# Fitting a minibinder to a YbaK domain protein

The chemical problem at this site was to cover hydrophobic side chains while also satisfying the exposed backbone groups and charged residues among them. Any polar group that a binder strips of water needs a new partner. The target was a YbaK/aminoacyl-tRNA synthetase-associated domain-containing protein from Dysgonomonas, and the binder was a three-helix miniprotein of 70 residues.

Target sequence: MLTLNQLDELLHKSACDYEIIRHNEPILKTEDADKYFDSSKAAPAFIIKTENGFVALIVSAQNGKIDFKKTGSNIGFATFRLADRLDVKRATGYETGSVPLIGHNLPCFIDKKLLDFDYVYGGTGDSLHTLKINPENIVSLLDGKTVEISKKEVV

Starting binder: GPAFSFGDTFNLVQFYGQDYPDSDDLIDRLEAAVDAVAEKYRGIPNSGDEAYDEAEAAAKEVVAEFEAEQ

All structures and outcomes here were computed, and none was tested by experiment. Each trial mutated the current lead, meaning the best design so far, and mutations were carried forward only when the variant outranked it.

## Helix 1 and its flanking loops

In trial 1, the predicted affinity conferred by F6Y about equalled that of the starting design, which stayed the current lead. Binder F6, in helix 1, made a backbone hydrogen bond with target I27 and lay along target I27 to T30. Tyrosine kept all of this except the T30 contact, and its hydroxyl found no evident partner.

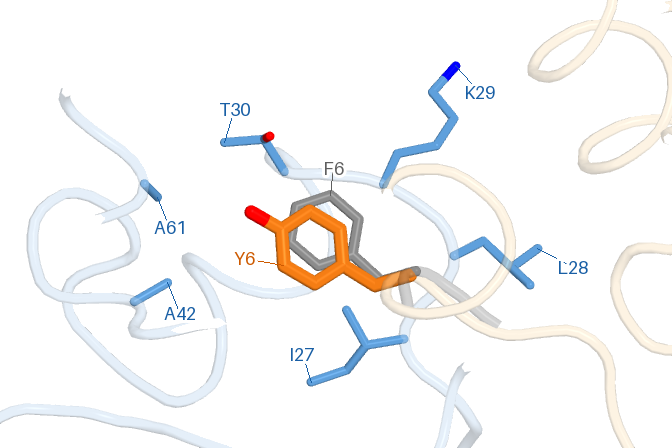
F6Y beside target I27, L28, K29 and T30, with the old side chain gray, the new one orange and target residues blue. In every panel, a dashed line is a polar contact in that particular model; the text follows the consensus of the predictions, so the two can differ.

In trial 2, the binder with D19Y and S23Y was a weaker predicted hit than the current lead. In the loop after helix 1, binder D19 had formed a salt bridge with target R81, and the backbone of binder S23 had bonded to target K65. The tyrosines only grazed target R81 and K152, respectively, so the rings apparently offered little in place of those polar links.

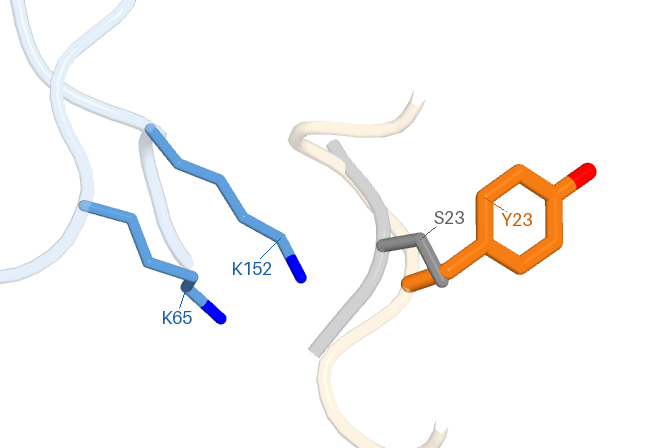
S23Y with target K65 and K152.

Trial 3 combined F6W and N11Q in helix 1, and predicted binding moved upward. The larger indole of binder W6 kept the old contacts and also reached target A33, F37 and A42. Binder Q11 gave up asparagine's contact with target F46, stayed against T96 and hydrogen-bonded to the A83 backbone. Nearby, binder S5 and D8 gained bonds to target G97 and T96, respectively. Extra reach at either mutated position could explain the gain, and both mutations were carried forward.

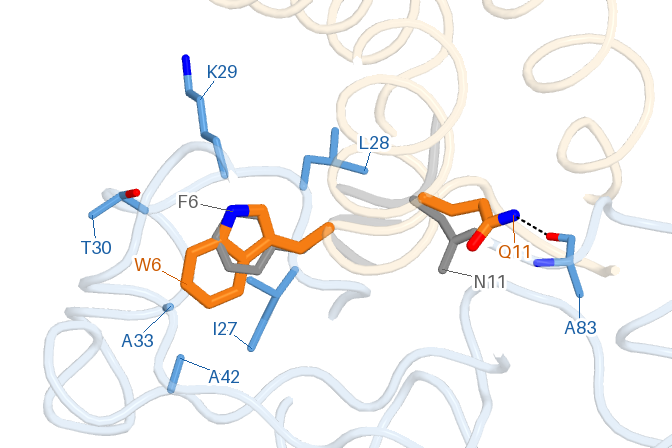
F6W and N11Q with target I27 to T30, A33, A42 and A83.

## The target surface around D32 and F46

In trial 4, R42L in the binder weakened modelled binding. From the loop before helix 3, the arginine had rested on target L28 and paired with D32, despite the like charge of target K29 close by. Leucine kept only the L28 contact, and binder S5 lost its bond to target G97. The salt bridge was probably worth more than relief from the repulsion.

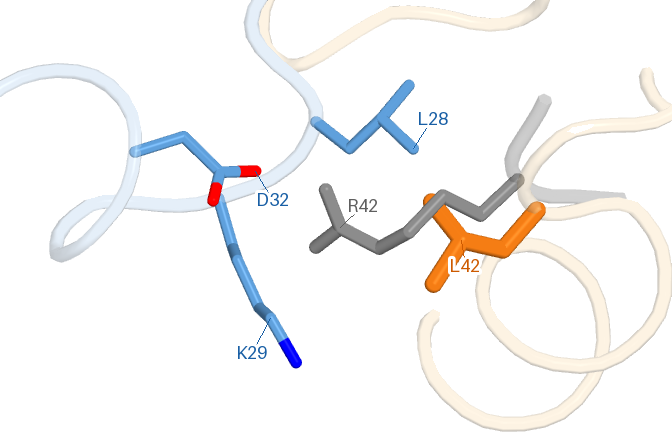
R42L with target L28, K29 and D32.

In trial 5, predicted binding by the F10L variant surpassed that of the current lead, and the mutation was kept. Both side chains sat against target P44 and F46 from helix 1. Elsewhere, the backbone of binder D22 gained a bond to target K152, while binder W6 lost touch with target T30. Leucine may simply have fitted the space better, but the contacts did not explain the gain.

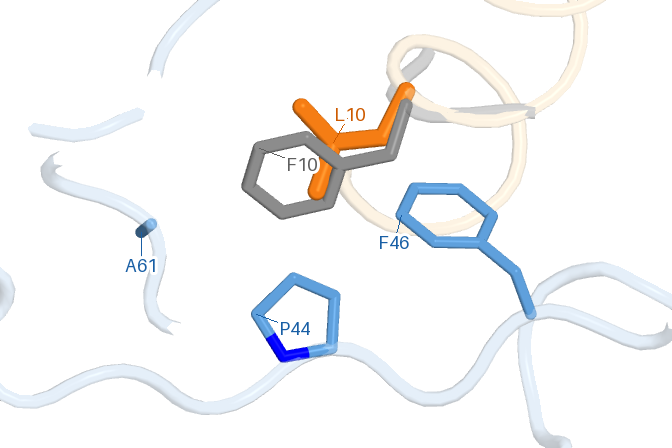
F10L with target P44, F46 and A61.

In trial 6, the computed affinity conferred by W6F and P21Y trailed that of the current lead. Returning to phenylalanine gave up target A33, F37 and A42. In the loop, binder Y21 kept proline's contact with target D67 and added a hydrogen bond to it, while binder Q14 lost its bond to target I66. The smaller ring at position 6 was a plausible cause, though losing the rigid proline may also have mattered.

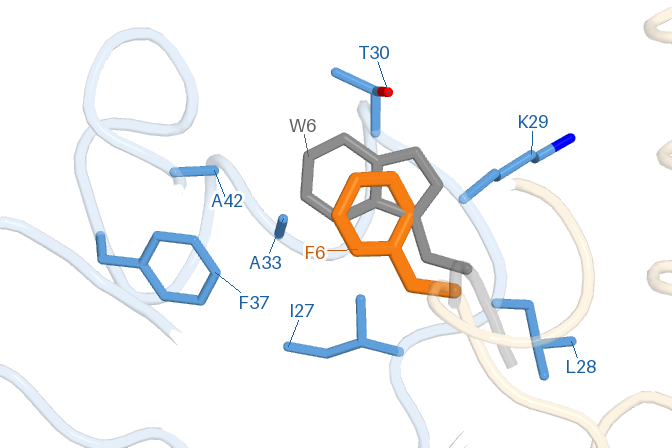
W6F with target I27 to T30, A33, F37 and A42.

## The C-terminal half of helix 1

In trial 7, the binder with F15A and D19P was modelled as a weaker hit than the current lead. Binder F15 had covered target L82, A83 and D84, whereas alanine scarcely reached L82. Proline at 19 removed the salt bridge to target R81, and neighbouring binder Q18 traded its hold on target R81 and L82 for a bond to I66. Hydrophobic cover and charge pairing went together, so their costs could not be separated.

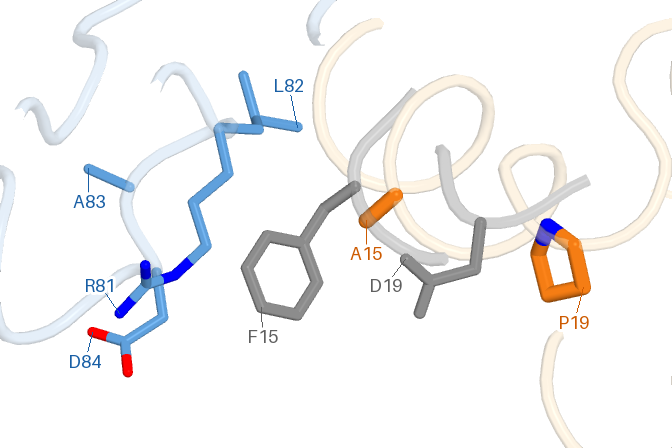
F15A and D19P with target R81, L82, A83 and D84.

Trial 8 paired Q14I with I27L, and the predicted direction for binding was downward. Binder Q14 had lain against target F46 and F68 while its amide bonded to the backbone of G64 and I66. Isoleucine kept the aromatic contacts and added target L82, but could not form those bonds. In helix 2, binder L27 touched target K65 as isoleucine had, which made the lost amide the likelier cause.

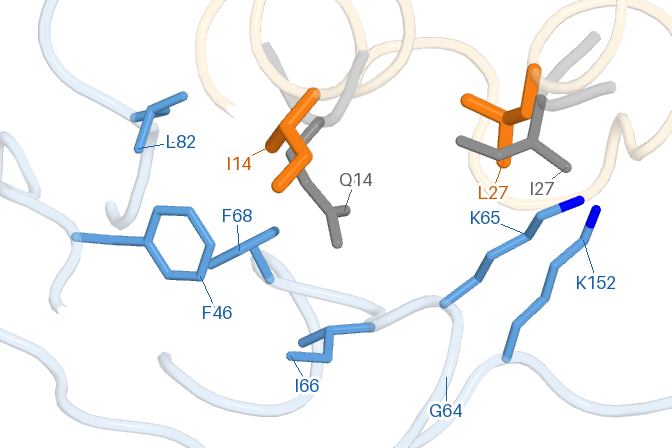
Q14I and I27L with target F46, G64, K65, I66, F68 and L82.

## The binder's N-terminal region and the target's G97 loop

In trial 9, D8Y and P21L in the binder greatly weakened predicted binding. Binder D8, in helix 1, had hydrogen-bonded to target T96 and the G97 backbone. Tyrosine lay across target E95 to G97 without those bonds, and binder S5, L10 and Q14 lost interactions too. Binder L21 kept target D67 and added contact and a backbone bond with K65. The pattern suggested that a bulky ring at position 8 unsettled the helix, although that mutation was not tested alone.

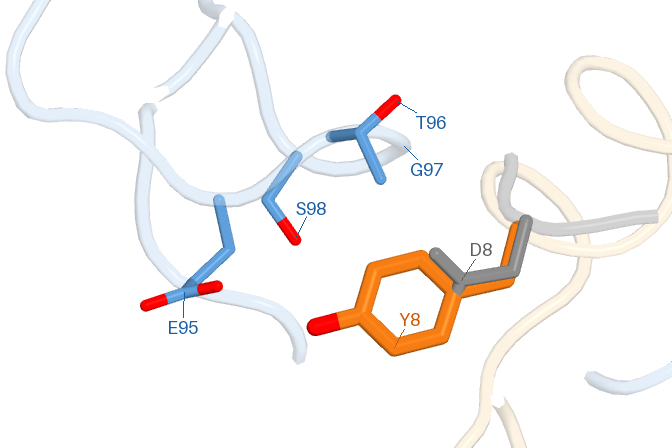
D8Y with target E95, T96, G97 and S98.

In trial 10, modelled binding by the S5D and D53G variant fell behind that of the current lead. Binder S5, just before helix 1, had bonded to the target G97 backbone, whereas aspartate, which lacks serine's hydroxyl donor, only brushed the surrounding loops. In helix 3, glycine erased the salt bridge from binder D53 to target R85 and may have loosened the helix. Either change could have been responsible.

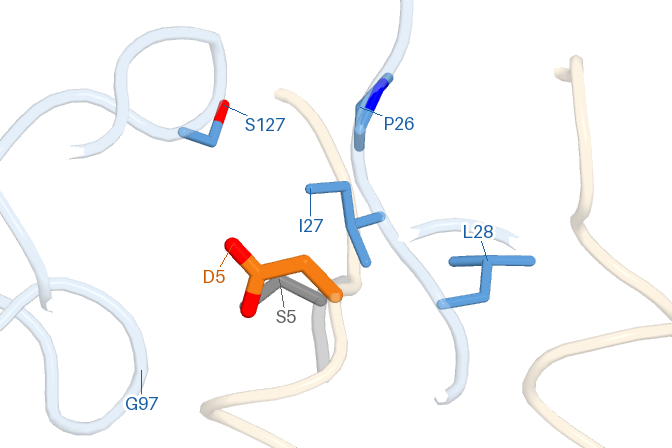
S5D with target P26, I27, L28, G97 and S127.

In trial 11, the affinity predicted with F4R fell far below that of the current lead. This loop phenylalanine had only skimmed target L28, and arginine made similarly faint contact with target P26 to L28. Farther away, losses included binder W6's contact with target F37 and binder Q14's bond to target G64. The local contacts did not explain so large a drop, though the ring may have helped organize the binder itself.

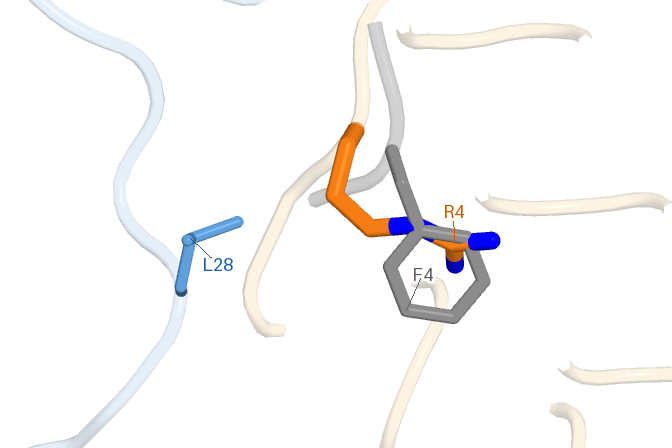
F4R with target L28.

In trial 12, the binder with D8E and L10I ranked as a weaker predicted hit than the current lead. Glutamate kept the charge and touched target G97, but lost aspartate's hydrogen bonds, and binder S5 lost its bond too. The beta-branched isoleucine held target F46 but not P44. Both swaps were conservative, which suggested that at least one of these positions needed an exact length or shape.

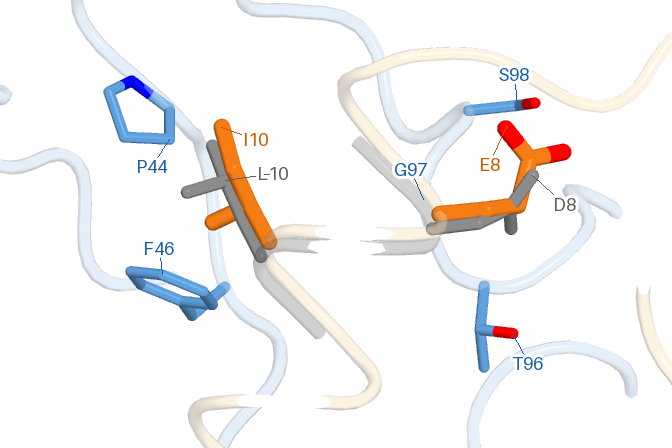
D8E and L10I with target P44, F46, T96 and G97.

## The target's aromatic patch and the rim around it

Trial 13 introduced G1Q and Q14Y, and predicted binding showed no clear shift, so neither was kept. At the N-terminus, binder Q1 settled against target E95, which glycine had hardly reached. Binder Y14 retained target F46, F68 and the bond to G64, losing the bond to I66. Unlike isoleucine, tyrosine still offered a polar tip, which may be why it was tolerated.

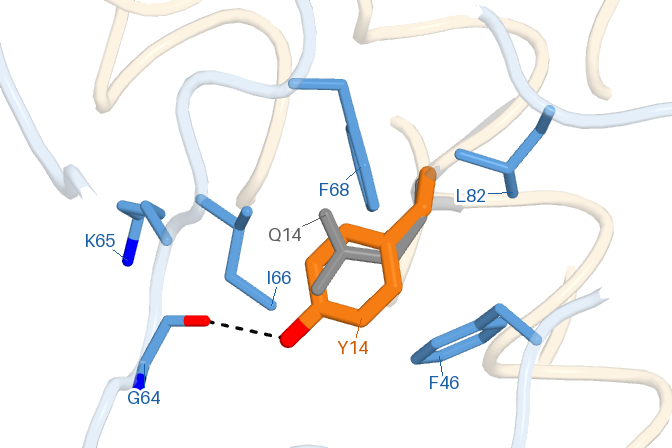
Q14Y with target F46, G64, I66 and F68.

In trial 14, Q11Y and Q14Y in the binder weakened computed binding. Binder Y11 kept glutamine's partners, added target F46, L82 and V88, and bonded to the I47 backbone, while binder Y14 again bonded to target G64 but not I66. However, binder S5, D8 and L10 lost their links to target G97, T96 and F46, respectively. Since Q14Y had been tolerated in trial 13, crowding by Y11, or by both rings together, seemed likely.

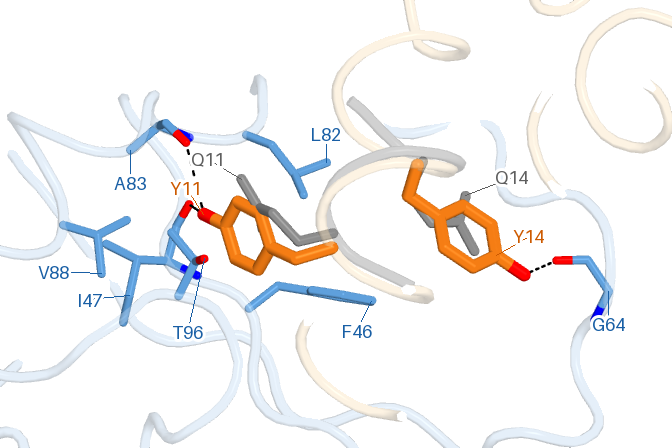
Q11Y and Q14Y with target F46, I47, G64, L82, A83, V88 and T96.

In trial 15, predicted binding by the Y20F and I27V variant resembled that of the current lead, which stayed in place. Binder Y20 had only grazed target K65, and F20 bonded to it through the loop backbone, needing no hydroxyl. The smaller valine at binder position 27 still met K65, so neither trimmed group appeared essential.

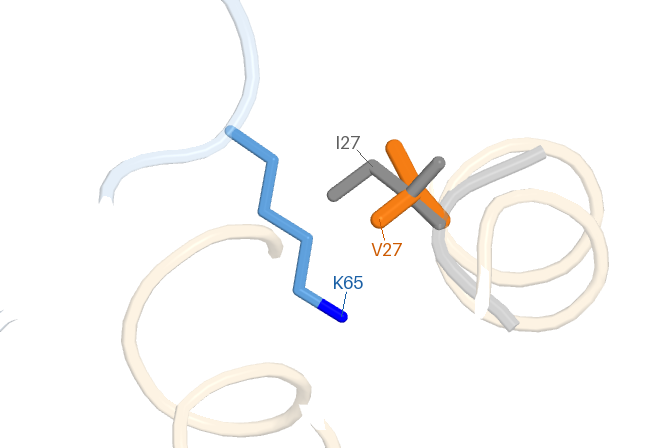
I27V with target K65.

In trial 16, the modelled affinity conferred by G1Y trailed that of the current lead. Glycine had lightly touched target R85 and E95, while tyrosine leaned on E95, and binder W6 regained target T30. These added contacts did not account for the decline.

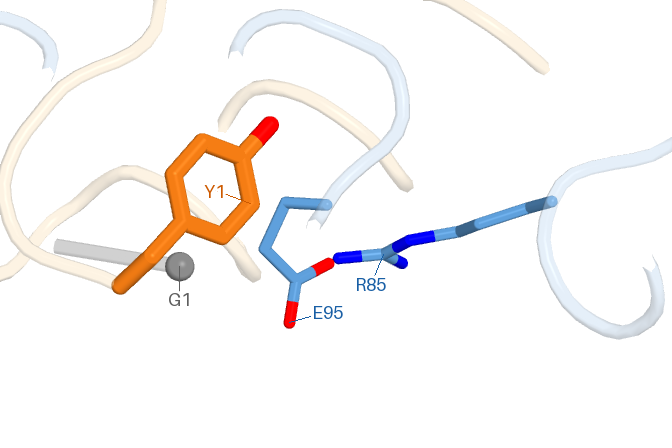
G1Y with target R85 and E95.

In trial 17, the binder with S5T and I27Q was a stronger predicted hit than the current lead and replaced it. Threonine preserved serine's hydroxyl and its bond to the target G97 backbone. Binder Q27 stayed against target K65 and added a hydrogen bond that isoleucine's side chain could not make, and binder W6 regained target T30. An amide suits a lysine neighbour, but neither mutation was tried alone, so the credit belonged to the pair.

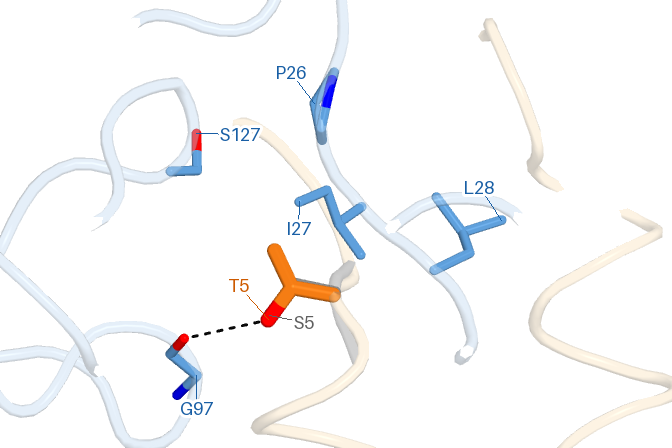
S5T with target P26, I27, L28, G97 and S127.

Trial 18 combined Q14Y with L26F, and predicted binding stayed about level, leaving the current lead unchanged. Binder Y14 kept target F46, F68 and the G64 bond, and exchanged the I66 bond for contact with I66 and L82. Position 26, in helix 2, had no lasting target contact with either side chain. Binder D22 gained a salt bridge to target K65 while binder W6 and P21 lost contacts, so the changes may have cancelled.

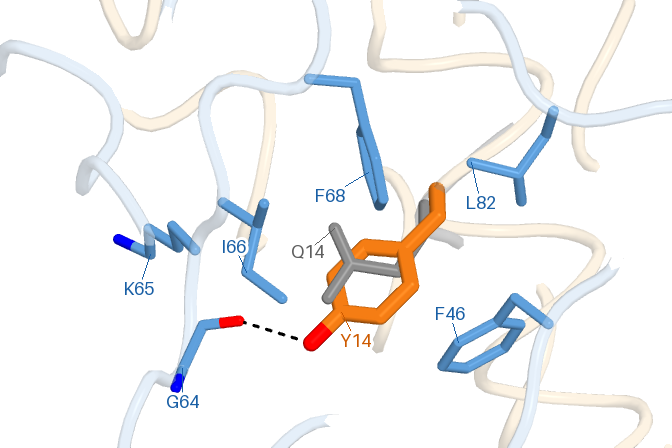
Q14Y with target F46, G64, K65, I66, F68 and L82.

## The whole interface

The best design came from trial 17 and carried S5T, F6W, F10L, N11Q and I27Q. It ranked far above the start, and its interface was predicted with confidence.

Final binder: GPAFTWGDTLQLVQFYGQDYPDSDDLQDRLEAAVDAVAEKYRGIPNSGDEAYDEAEAAAKEVVAEFEAEQ

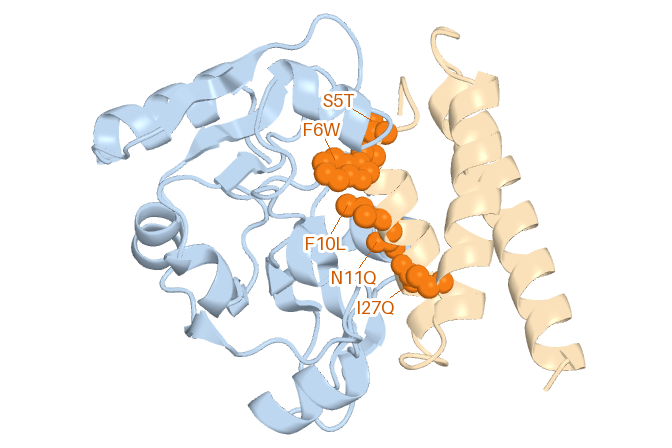
The final complex, with the target pale blue, the binder pale orange and side chains that differ from the start as orange spheres.

The predictions favored an interface carried by binder helix 1. Its hydrophobic positions did best with tryptophan at 6, reaching target A33 and A42, leucine at 10 against target P44 and F46, and phenylalanine at 15 over target L82 to D84. Among these, the favored side chains bonded to the target backbone: a small hydroxyl residue at 5, aspartate at 8, and glutamines at 11 and 14, with tyrosine a comparable option at 14. Binder Q18 made a similar bond but was never varied.

Around the rim, the predictions favored keeping binder F4, placing glutamine at 27 beside target K65, and preserving the salt bridges from binder D19, R42 and D53 to target R81, D32 and R85, respectively. They disfavored variants that broke those pairs or had arginine at 4, aspartate at 5, a longer side chain at 8, isoleucine at 14, or tyrosine at 1 or 11, though many of these were seen only alongside a second mutation. Overall, the predictions favored added bulk only where the surrounding hydrogen bonds to the target backbone survived.